The target was a SnoaL-like domain-containing protein from saccharomyceta.

Target sequence: MSSIEEQNKAMVAEYFEHYWGKANLDIVDKLCSDDFVINYSMQGPWKGKEAAKSMLSEFKEAFPNISFRAYQHPLIAEGPYVVGRWIGGGNPNTGKEMYFSDTTIFTLRDGKIVDETGEEGALTALQQLGLVQGPNPGKEVRYQLE

Starting minibinder sequence: SDEEKIDRVAELFARAKTPEERDRAVRVARRLLKEKGTPNLALAENVLEQLAKNDGKNPATARWFLRMFIRR

A model of the two together, with the target as the first chain:
């Protein structure tokens, strides 16, 4: 794995810890390009640094008790891309614990993060909240916690 | 704009305190979903109905789900 790929993984790890982990919006100014885009299956695209800050603020307002951390696998880098697995969870005001995971591909260019594109497990989150009935045969959380 | 309509419906959910007010919020949301041609309308209506029963006080939560169903 090249030195640039190790640097890219370190940048994504720092970004994720501060942005998603700590809701530190200033990390966007430090690590992201002016044309940074966040795009997730449920919400997107959010284009530009100010839109990215708004996205996180709106998410934390909607789900104030959810926190995120690395999940399952170390970061994987190939060329300008970094892939990570993450888990979010906690008590989102329903009185039940619930967890969902996501997979995110980051694109880096010229030492900056230019794109965050991800896919989150929204269906299982809705099922755990009792908002959707589905074909999932189990009702238990299906994540390897700890 | 779609964002303005979403914001207005989310406020109806946040301010709804009686069963009648909650039913009204769901009816207005259904109208918007139908206007926008939301795929799988029955699923969206069920989620909004359950959301109205469980959490009518946080407009950010309602807005998040409305955007998920209405986007375009």
């Amino acid at each position: 794995m090249s030195s640039i790929e190790e640097q890219n993984k370190a940048m994504v790890a720092e970004y994720f810890e501060h942005y998603w982990g700590k809701a530190n919006l200033d990390i966007v100014d430090k690590l992201c390009s002016d044309d940074f885009v966040i795009n997730y299956s449920m919400q997107g695209p959010w284009k530009g640094k100010e839109a990215a800050k708004s996205m996180l603020s709106e998410f934390k307002e909607a789900f104030p008790n959810i926190s995120f951390r690395a999940y399952q696998h170390p970061l994987i880098a190939e060329g300008p891309y970094v892939v990570g697995r993450w888990i979010g969870g906690g008590n989102p005001n329903t009185g039940k614990e619930m967890y969902f995971s996501d997979t995110t591909i980051f694109t880096l260019r010229d030492g900056k993060i230019v794109d965050e594109t991800g896919e989150e497990g929204a269906l299982t989150a809705l099922q755990q909240l009792g908002l959707v009935q589905g074909p999932n045969p189990g009702k238990e959380v299906r994540y390897q916690l700890e | 704009s779609d964002e303005e309509k979403i914001d207005r419906v989310a406020e109806l959910f946040a301010r709804a305190k009686t069963p009648e007010e909650r039913d009204r919020a769901v009816r207005v949301a259904r109208r918007l979903l139908k206007e926008k041609g939301t795929p799988n309308l029955a699923l969206a209506e069920n989620v909004l109905e359950q959301l109205a029963k469980n959490d009518g006080k946080n407009p950010a939560t309602a807005r998040w789900f409305l955007r998920m169903f209405i986007r375009r």

All structures and binding outcomes described here were computed, and none was measured.

The first variant changed binder glutamine 50 to asparagine, and predicted affinity rose. Gln50, in helix 3, had rested against Leu131 in a target loop. Asn50 kept that contact and added a hydrogen bond to the Leu131 backbone, probably because the shorter side chain held its amide at a more suitable distance. This variant became the incumbent, the best design so far.

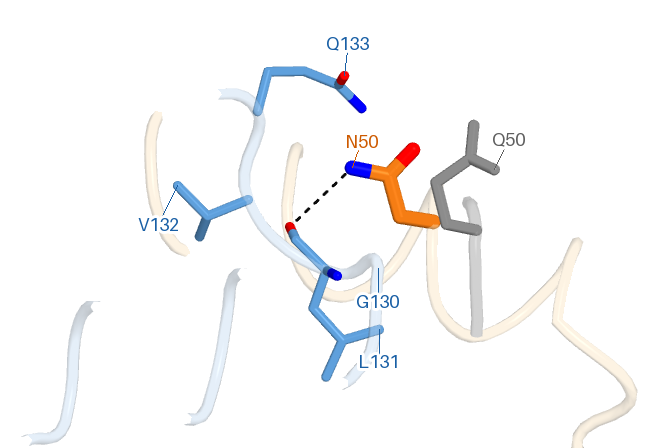
Binder glutamine 50 to asparagine beside target Gly130 to Gln133, with the old side chain in gray, the new one in orange and target residues in blue. Only one of the repeated predictions is pictured each time, with dashes for its possible hydrogen bonds; the discussion ignores those that don't recur across predictions.

Changing valine 47 to glutamine, also in helix 3, lowered predicted affinity. Val47 had made nonpolar contact with target Leu131. The variant could not be placed reliably on the target, so its contacts were unknown, although a longer, polar side chain plausibly suited that leucine less well. Valine was retained.

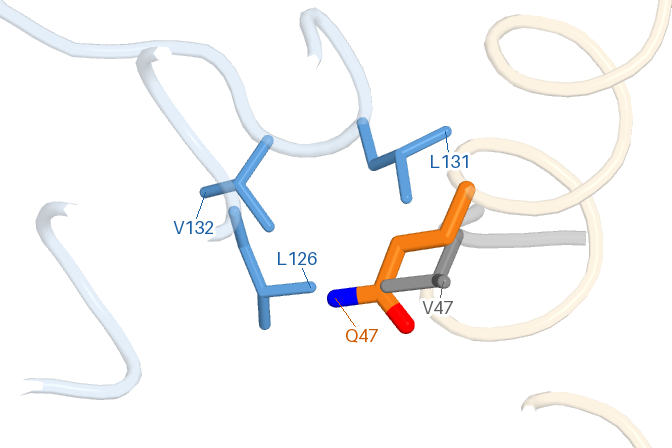
Binder valine 47 to glutamine, with target Leu126, Leu131 and Val132.

A variant combining lysine 57 to phenylalanine with threonine 61 to glutamine was predicted to bind more tightly. Lys57, in a binder loop, had no stable partner, whereas Phe57 lay against target Thr94, Leu129 and Leu131. In helix 4, Gln61 preserved the threonine's hydrogen bond to the target Ala62 backbone and its contact with Phe63, while also packing against Ala62 and bonding to the Pro92 backbone.

Elsewhere, binder Phe65 reached target Leu129 and binder Arg72 reached Trp46, while binder Asn58 lost its bond to the Glu61 backbone. Either the added nonpolar coverage or the new hydrogen bond could have helped. Both changes were carried forward.

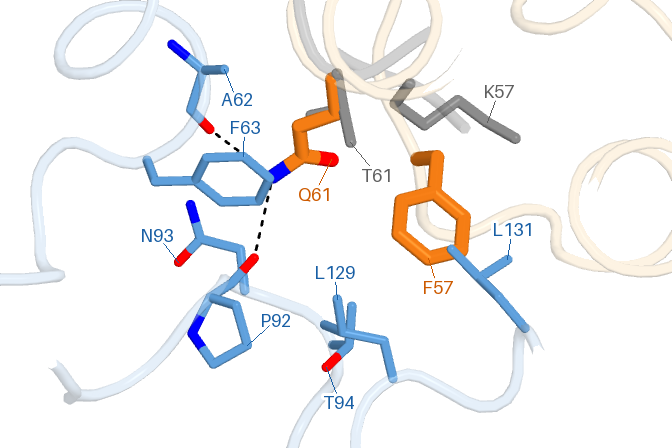
Binder lysine 57 to phenylalanine and threonine 61 to glutamine, with target Ala62, Phe63, Pro92 to Thr94, Leu129 and Leu131.

Changing tryptophan 64 to glutamine in helix 4 left predicted affinity about the same. Trp64 had covered target Gln43, Met55, Glu58, Phe59 and Phe63, with a backbone hydrogen bond to Gln43. Gln64 bonded to Gln43 and lay against Phe59, Ala62 and Phe63, while binder Arg71 gained bonds to target Asn39 and the Gly44 backbone. These polar contacts may have offset the loss of the large ring. The incumbent stood.

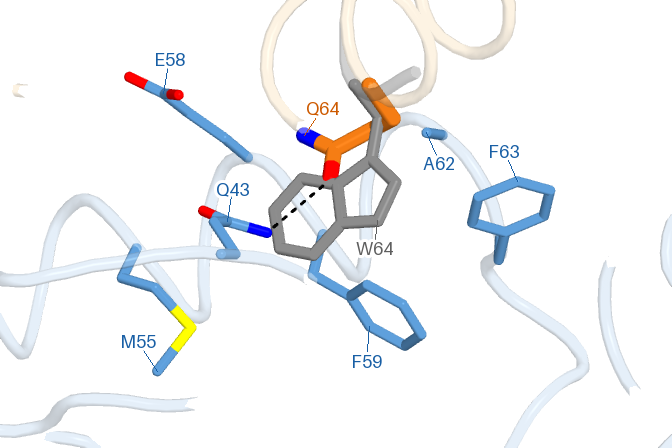
Binder tryptophan 64 to glutamine, with target Gln43, Met55, Glu58, Phe59, Ala62 and Phe63.

Leucine 51 to methionine, together with arginine 72 to histidine, tied with the incumbent by the score. In helix 3, Met51 met target Leu131 as the leucine had. At the binder's C-terminus, His72 gave up the arginine's contact with target Trp46, which suggested that this contact contributed little. Neither change was kept.

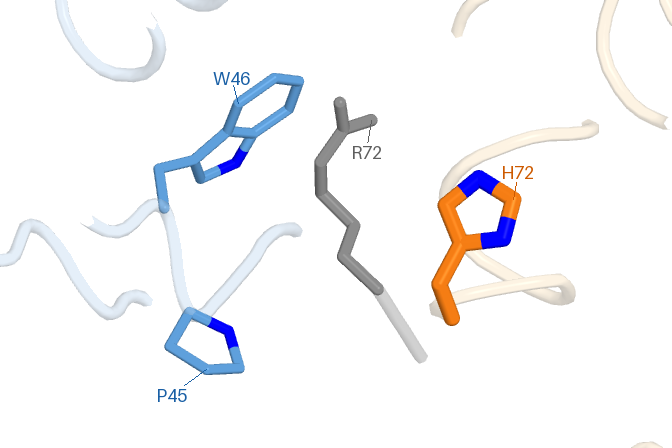
Binder arginine 72 to histidine, with target Pro45 and Trp46.

With tryptophan 64 changed to phenylalanine, predicted affinity held steady. The smaller ring still covered target Gln43, Phe59 and Phe63, but the contacts with Met55 and Glu58 and the hydrogen bond to Gln43 disappeared. Binder Arg72 also left target Trp46. Contact with the target phenylalanines, shared by tryptophan, glutamine and phenylalanine here, appeared to matter more than the full reach of the indole. Trp64 remained in the incumbent.

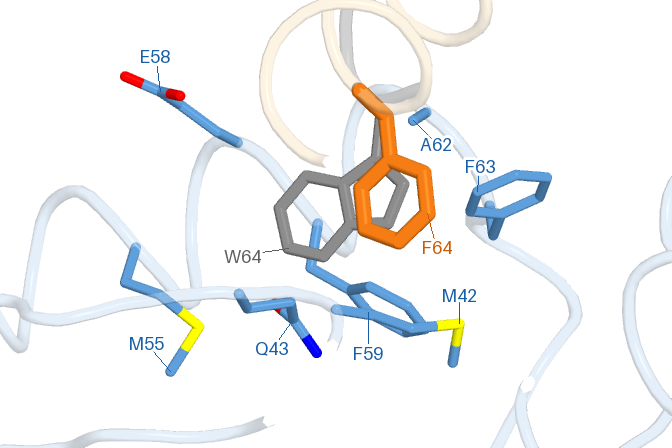
Binder tryptophan 64 to phenylalanine, with target Met42, Gln43, Met55, Glu58, Phe59, Ala62 and Phe63.

The variant carrying valine 47 to alanine and alanine 60 to serine was predicted to bind more weakly. Ala47 still touched target Leu131. Ser60, in helix 4, kept the alanine's contacts with target Glu61 and Ala62 and added a hydrogen bond to Glu61. Binder Leu43 and Phe69 also gained contacts with target Val132 and Leu126, respectively.

These contacts did not explain the decline. Alanine may have filled the space beside Leu131 less well, or serine may have weakened its helix, but the changes were not tested separately. Both were discarded.

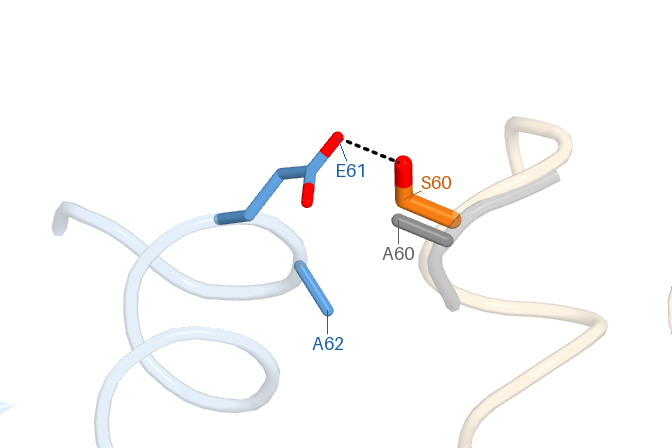
Binder alanine 60 to serine, with target Glu61 and Ala62.

Predicted affinity fell sharply when asparagine 50 to leucine was paired with tryptophan 64 to alanine. No trustworthy model of the complex emerged. Leucine could not have supplied the side-chain hydrogen bond to the target Leu131 backbone, and alanine offered little to cover target Phe59 and Phe63. Either loss, or both, could have been responsible, and the incumbent was unchanged.

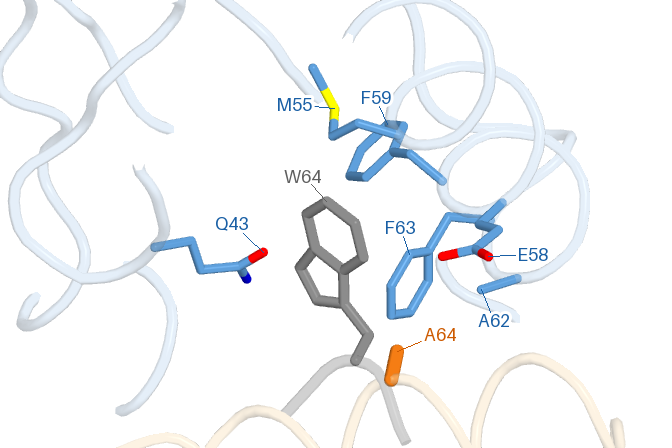
Binder tryptophan 64 to alanine, with target Gln43, Met55, Glu58, Phe59, Ala62 and Phe63.

Changing alanine 10 to glycine in helix 1 gave a variant that was superior by the score. Neither residue made lasting contact with the target. Binder Asn58 gained hydrogen bonds to the backbones of target Glu61 and Ala62, while binder Glu3 came close to the similarly charged target Glu58. Binder Phe57 lost target Leu131, binder Gln61 lost its bond to Pro92, and binder Met68 lost Leu126. This mixed exchange gave no clear reason for the gain, which was presumably indirect. Gly10 was carried forward.

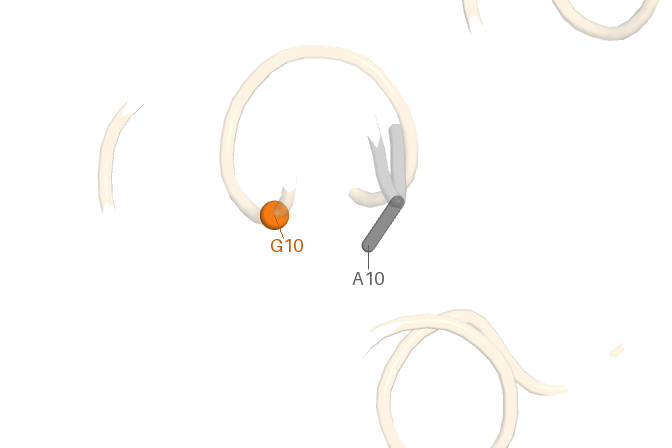
Binder alanine 10 to glycine, with no target residue near enough to be drawn.

Arginine 71 to asparagine, near the end of helix 4, made no appreciable difference to predicted affinity. Arg71 had only grazed target Gly44, so there was apparently little to lose. Asn71 had no consistent partner, and binder Arg72 formed a hydrogen bond to the Gly44 backbone. The change was not adopted.

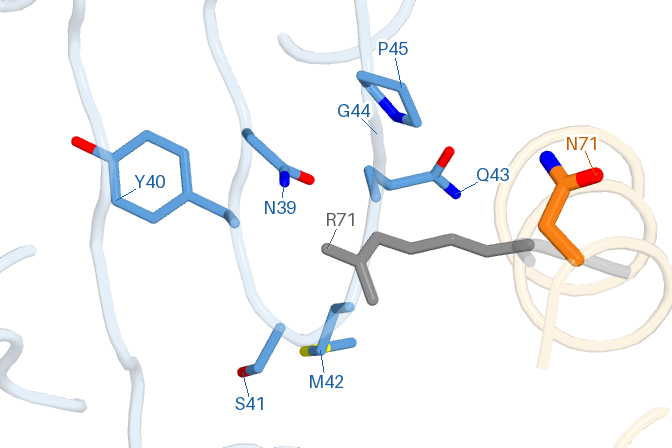
Binder arginine 71 to asparagine, with target Asn39 to Pro45.

Phenylalanine 13 to leucine, made with arginine 72 to glutamine, raised predicted affinity. Position 13, in helix 1, had no stable target contact with either side chain. Arg72 had merely brushed target Pro45, whereas Gln72 hydrogen-bonded to the Ser41 backbone. Binder Phe57 regained target Leu129 and Leu131, and binder Gln61 recovered its bond to Pro92.

Binder Glu3 also moved away from target Glu58, although binder Asn58 lost its bonds to the target backbone. Restored packing and reduced repulsion may have contributed, but neither change could be credited alone. Both entered the incumbent.

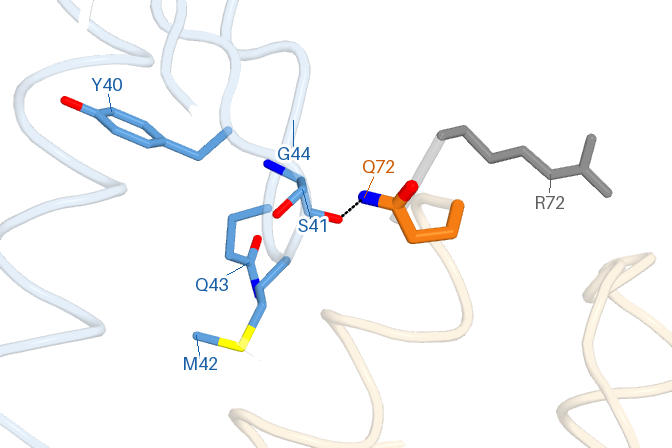
Binder arginine 72 to glutamine, with target Tyr40 to Gly44 and the old binder superimposed on the new pose.

The variant with glycine 56 changed to threonine was level with the incumbent by the score. In the binder loop before helix 4, Gly56 had been in marginal contact with target Asn93 and Thr94. Thr56 formed a hydrogen bond to Asn93, but such a bond at the edge of an interface may do little more than replace one with water. Glycine stayed.

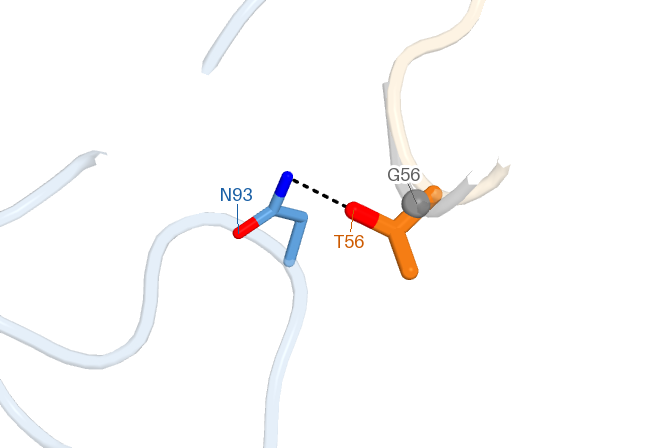
Binder glycine 56 to threonine, with target Asn93.

Predicted affinity was also essentially unchanged by arginine 67 to isoleucine in helix 4. Arg67 had lain against target Glu58, and Ile67 touched both Glu58 and Trp46. Binder Arg71 lost its salt bridge to Glu58 and bonded to the target Pro45 backbone, while binder Arg63 took up a salt bridge with Glu58. The neighboring arginines seemed able to substitute for one another. The variant was set aside.

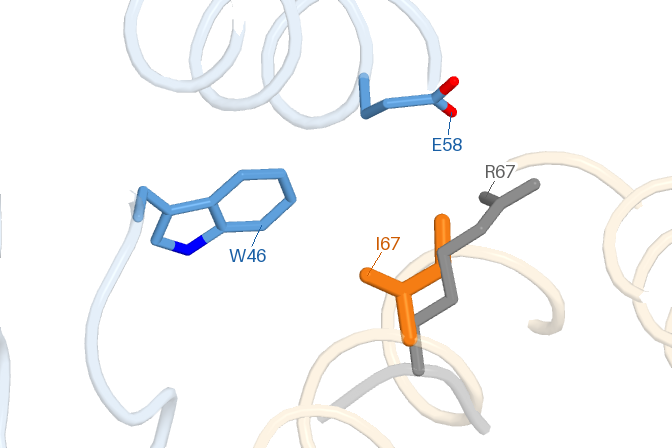
Binder arginine 67 to isoleucine, with target Trp46 and Glu58.

With valine 47 changed to tyrosine, the binder was predicted to bind far more weakly. Tyr47 lay against target Leu126 and Val132 instead of Leu131. Binder Arg71 also traded its salt bridge with target Glu58 for a hydrogen bond to the Gln43 backbone. The ring was probably too bulky for the space that valine occupied. Together with the glutamine and alanine variants, this suggested a narrow preference for a nonpolar side chain of valine's size, and Val47 was kept.

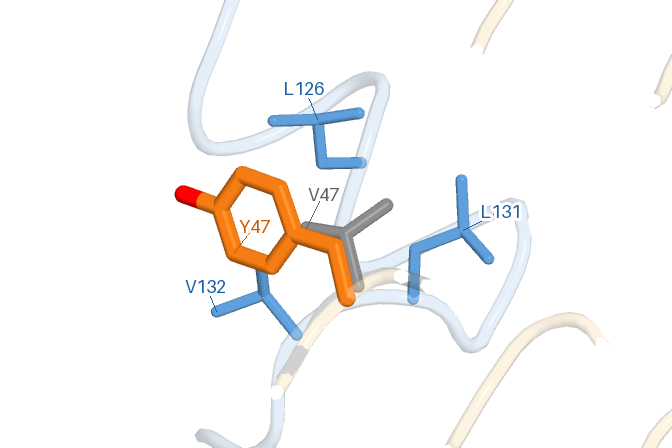
Binder valine 47 to tyrosine, with target Leu126, Leu131 and Val132.

Glycine 56 to alanine had a neutral effect on predicted affinity. The added methyl group settled against target Thr94, which the glycine had only skimmed. As with threonine, an extra contact from this loop position seemed to be worth little, and the incumbent was retained.

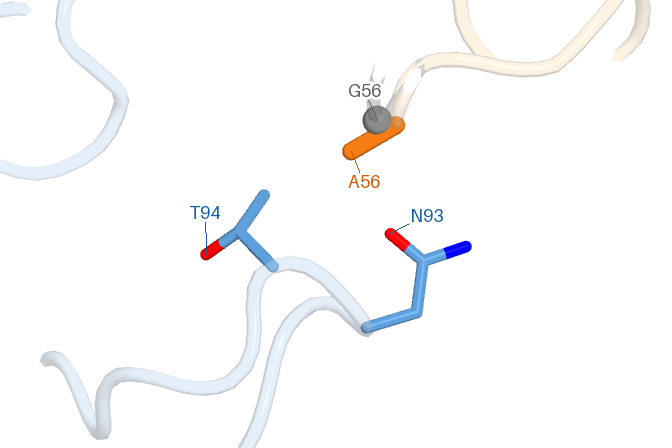
Binder glycine 56 to alanine, with target Asn93 and Thr94.

A variant joining asparagine 46 to glutamate with tryptophan 64 to phenylalanine was predicted to bind more tightly. In helix 3, Asn46 had been in only light contact with target Leu131, whereas the longer Glu46 hydrogen-bonded to the Gln133 backbone. Phe64 kept the tryptophan's contacts with target Phe59, Ala62 and Phe63 and released Gln43 and Glu58. Binder Val47 gained target Leu126, and binder Ala60 lost Ala62.

The earlier neutral result for Phe64 pointed toward Glu46 as the source of the gain, but that result came from a different incumbent and Glu46 was never tested alone. Both changes were carried forward.

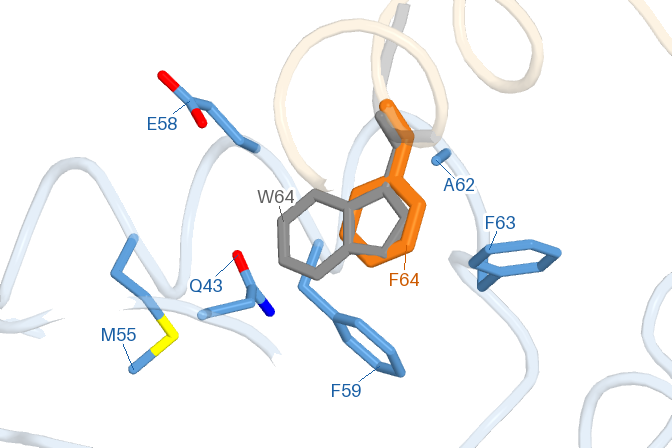
Binder tryptophan 64 to phenylalanine, with target Gln43, Met55, Glu58, Phe59, Ala62 and Phe63.

Leucine 48 to phenylalanine, combined with arginine 71 to asparagine, left predicted affinity about where it was. Position 48, in helix 3, did not engage the target steadily with either residue. Arg71 had by then been resting on target Trp46 and forming a salt bridge with Glu58, whereas Asn71 only brushed Gly44 and Trp46. Binder Leu51 gained contact with target Leu131. The arginine's contacts were apparently either dispensable or compensated, and neither change was kept.

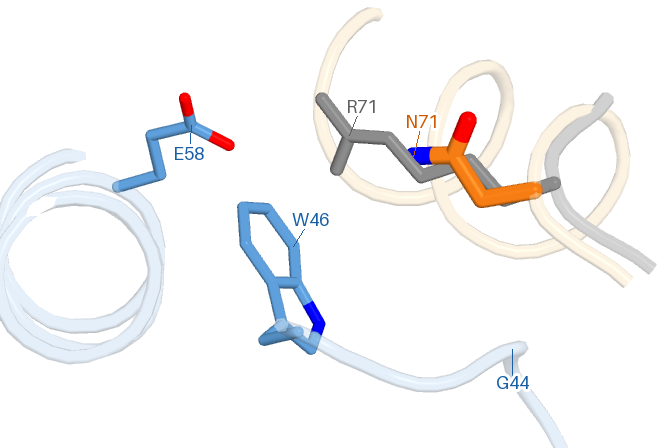
Binder arginine 71 to asparagine, with target Gly44, Trp46 and Glu58.

The best design overall was therefore the variant that introduced Glu46 and Phe64, which also carried Gly10, Leu13, Asn50, Phe57, Gln61 and Gln72. It was far superior to the starting design by the score, and its interface was modelled with confidence.

Final sequence: SDEEKIDRVGELLARAKTPEERDRAVRVARRLLKEKGTPNLALAEEVLENLAKNDGFNPAQARFFLRMFIRQ

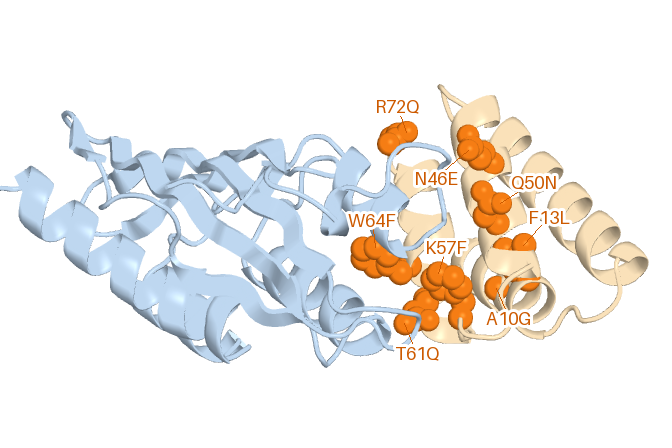
The whole final complex, with the target in pale blue, the binder in pale orange and the side chains that differ from the start as orange spheres.

The predictions favored nonpolar coverage of two neighboring target patches. At Leu126 and Leu131, this came from a compact valine at binder position 47, with Phe57 spanning target Thr94 and Leu131. At target Phe59, Ala62 and Phe63, binder position 64 accepted tryptophan, phenylalanine or glutamine, all large enough to reach the rings. Binder Phe65 bridged the patches and binder Met68 covered target Met42, although neither was varied.

Around these patches, the favored designs offered polar side chains to the target's backbone: Asn50 to Leu131, Glu46 to Gln133, and Gln61 to Ala62 and Pro92. Only Asn50 was shown to help by itself. Binder Arg63 paired with target Glu61, and binder Arg67 and Arg71 with Glu58, but each of the latter two could be replaced without a predicted cost. Added contacts from binder position 56 brought no predicted benefit.

The predictions argued against glutamine and especially tyrosine at binder position 47, against pairing Ala47 with Ser60, and strongly against giving up Asn50 and the large side chain at position 64 together.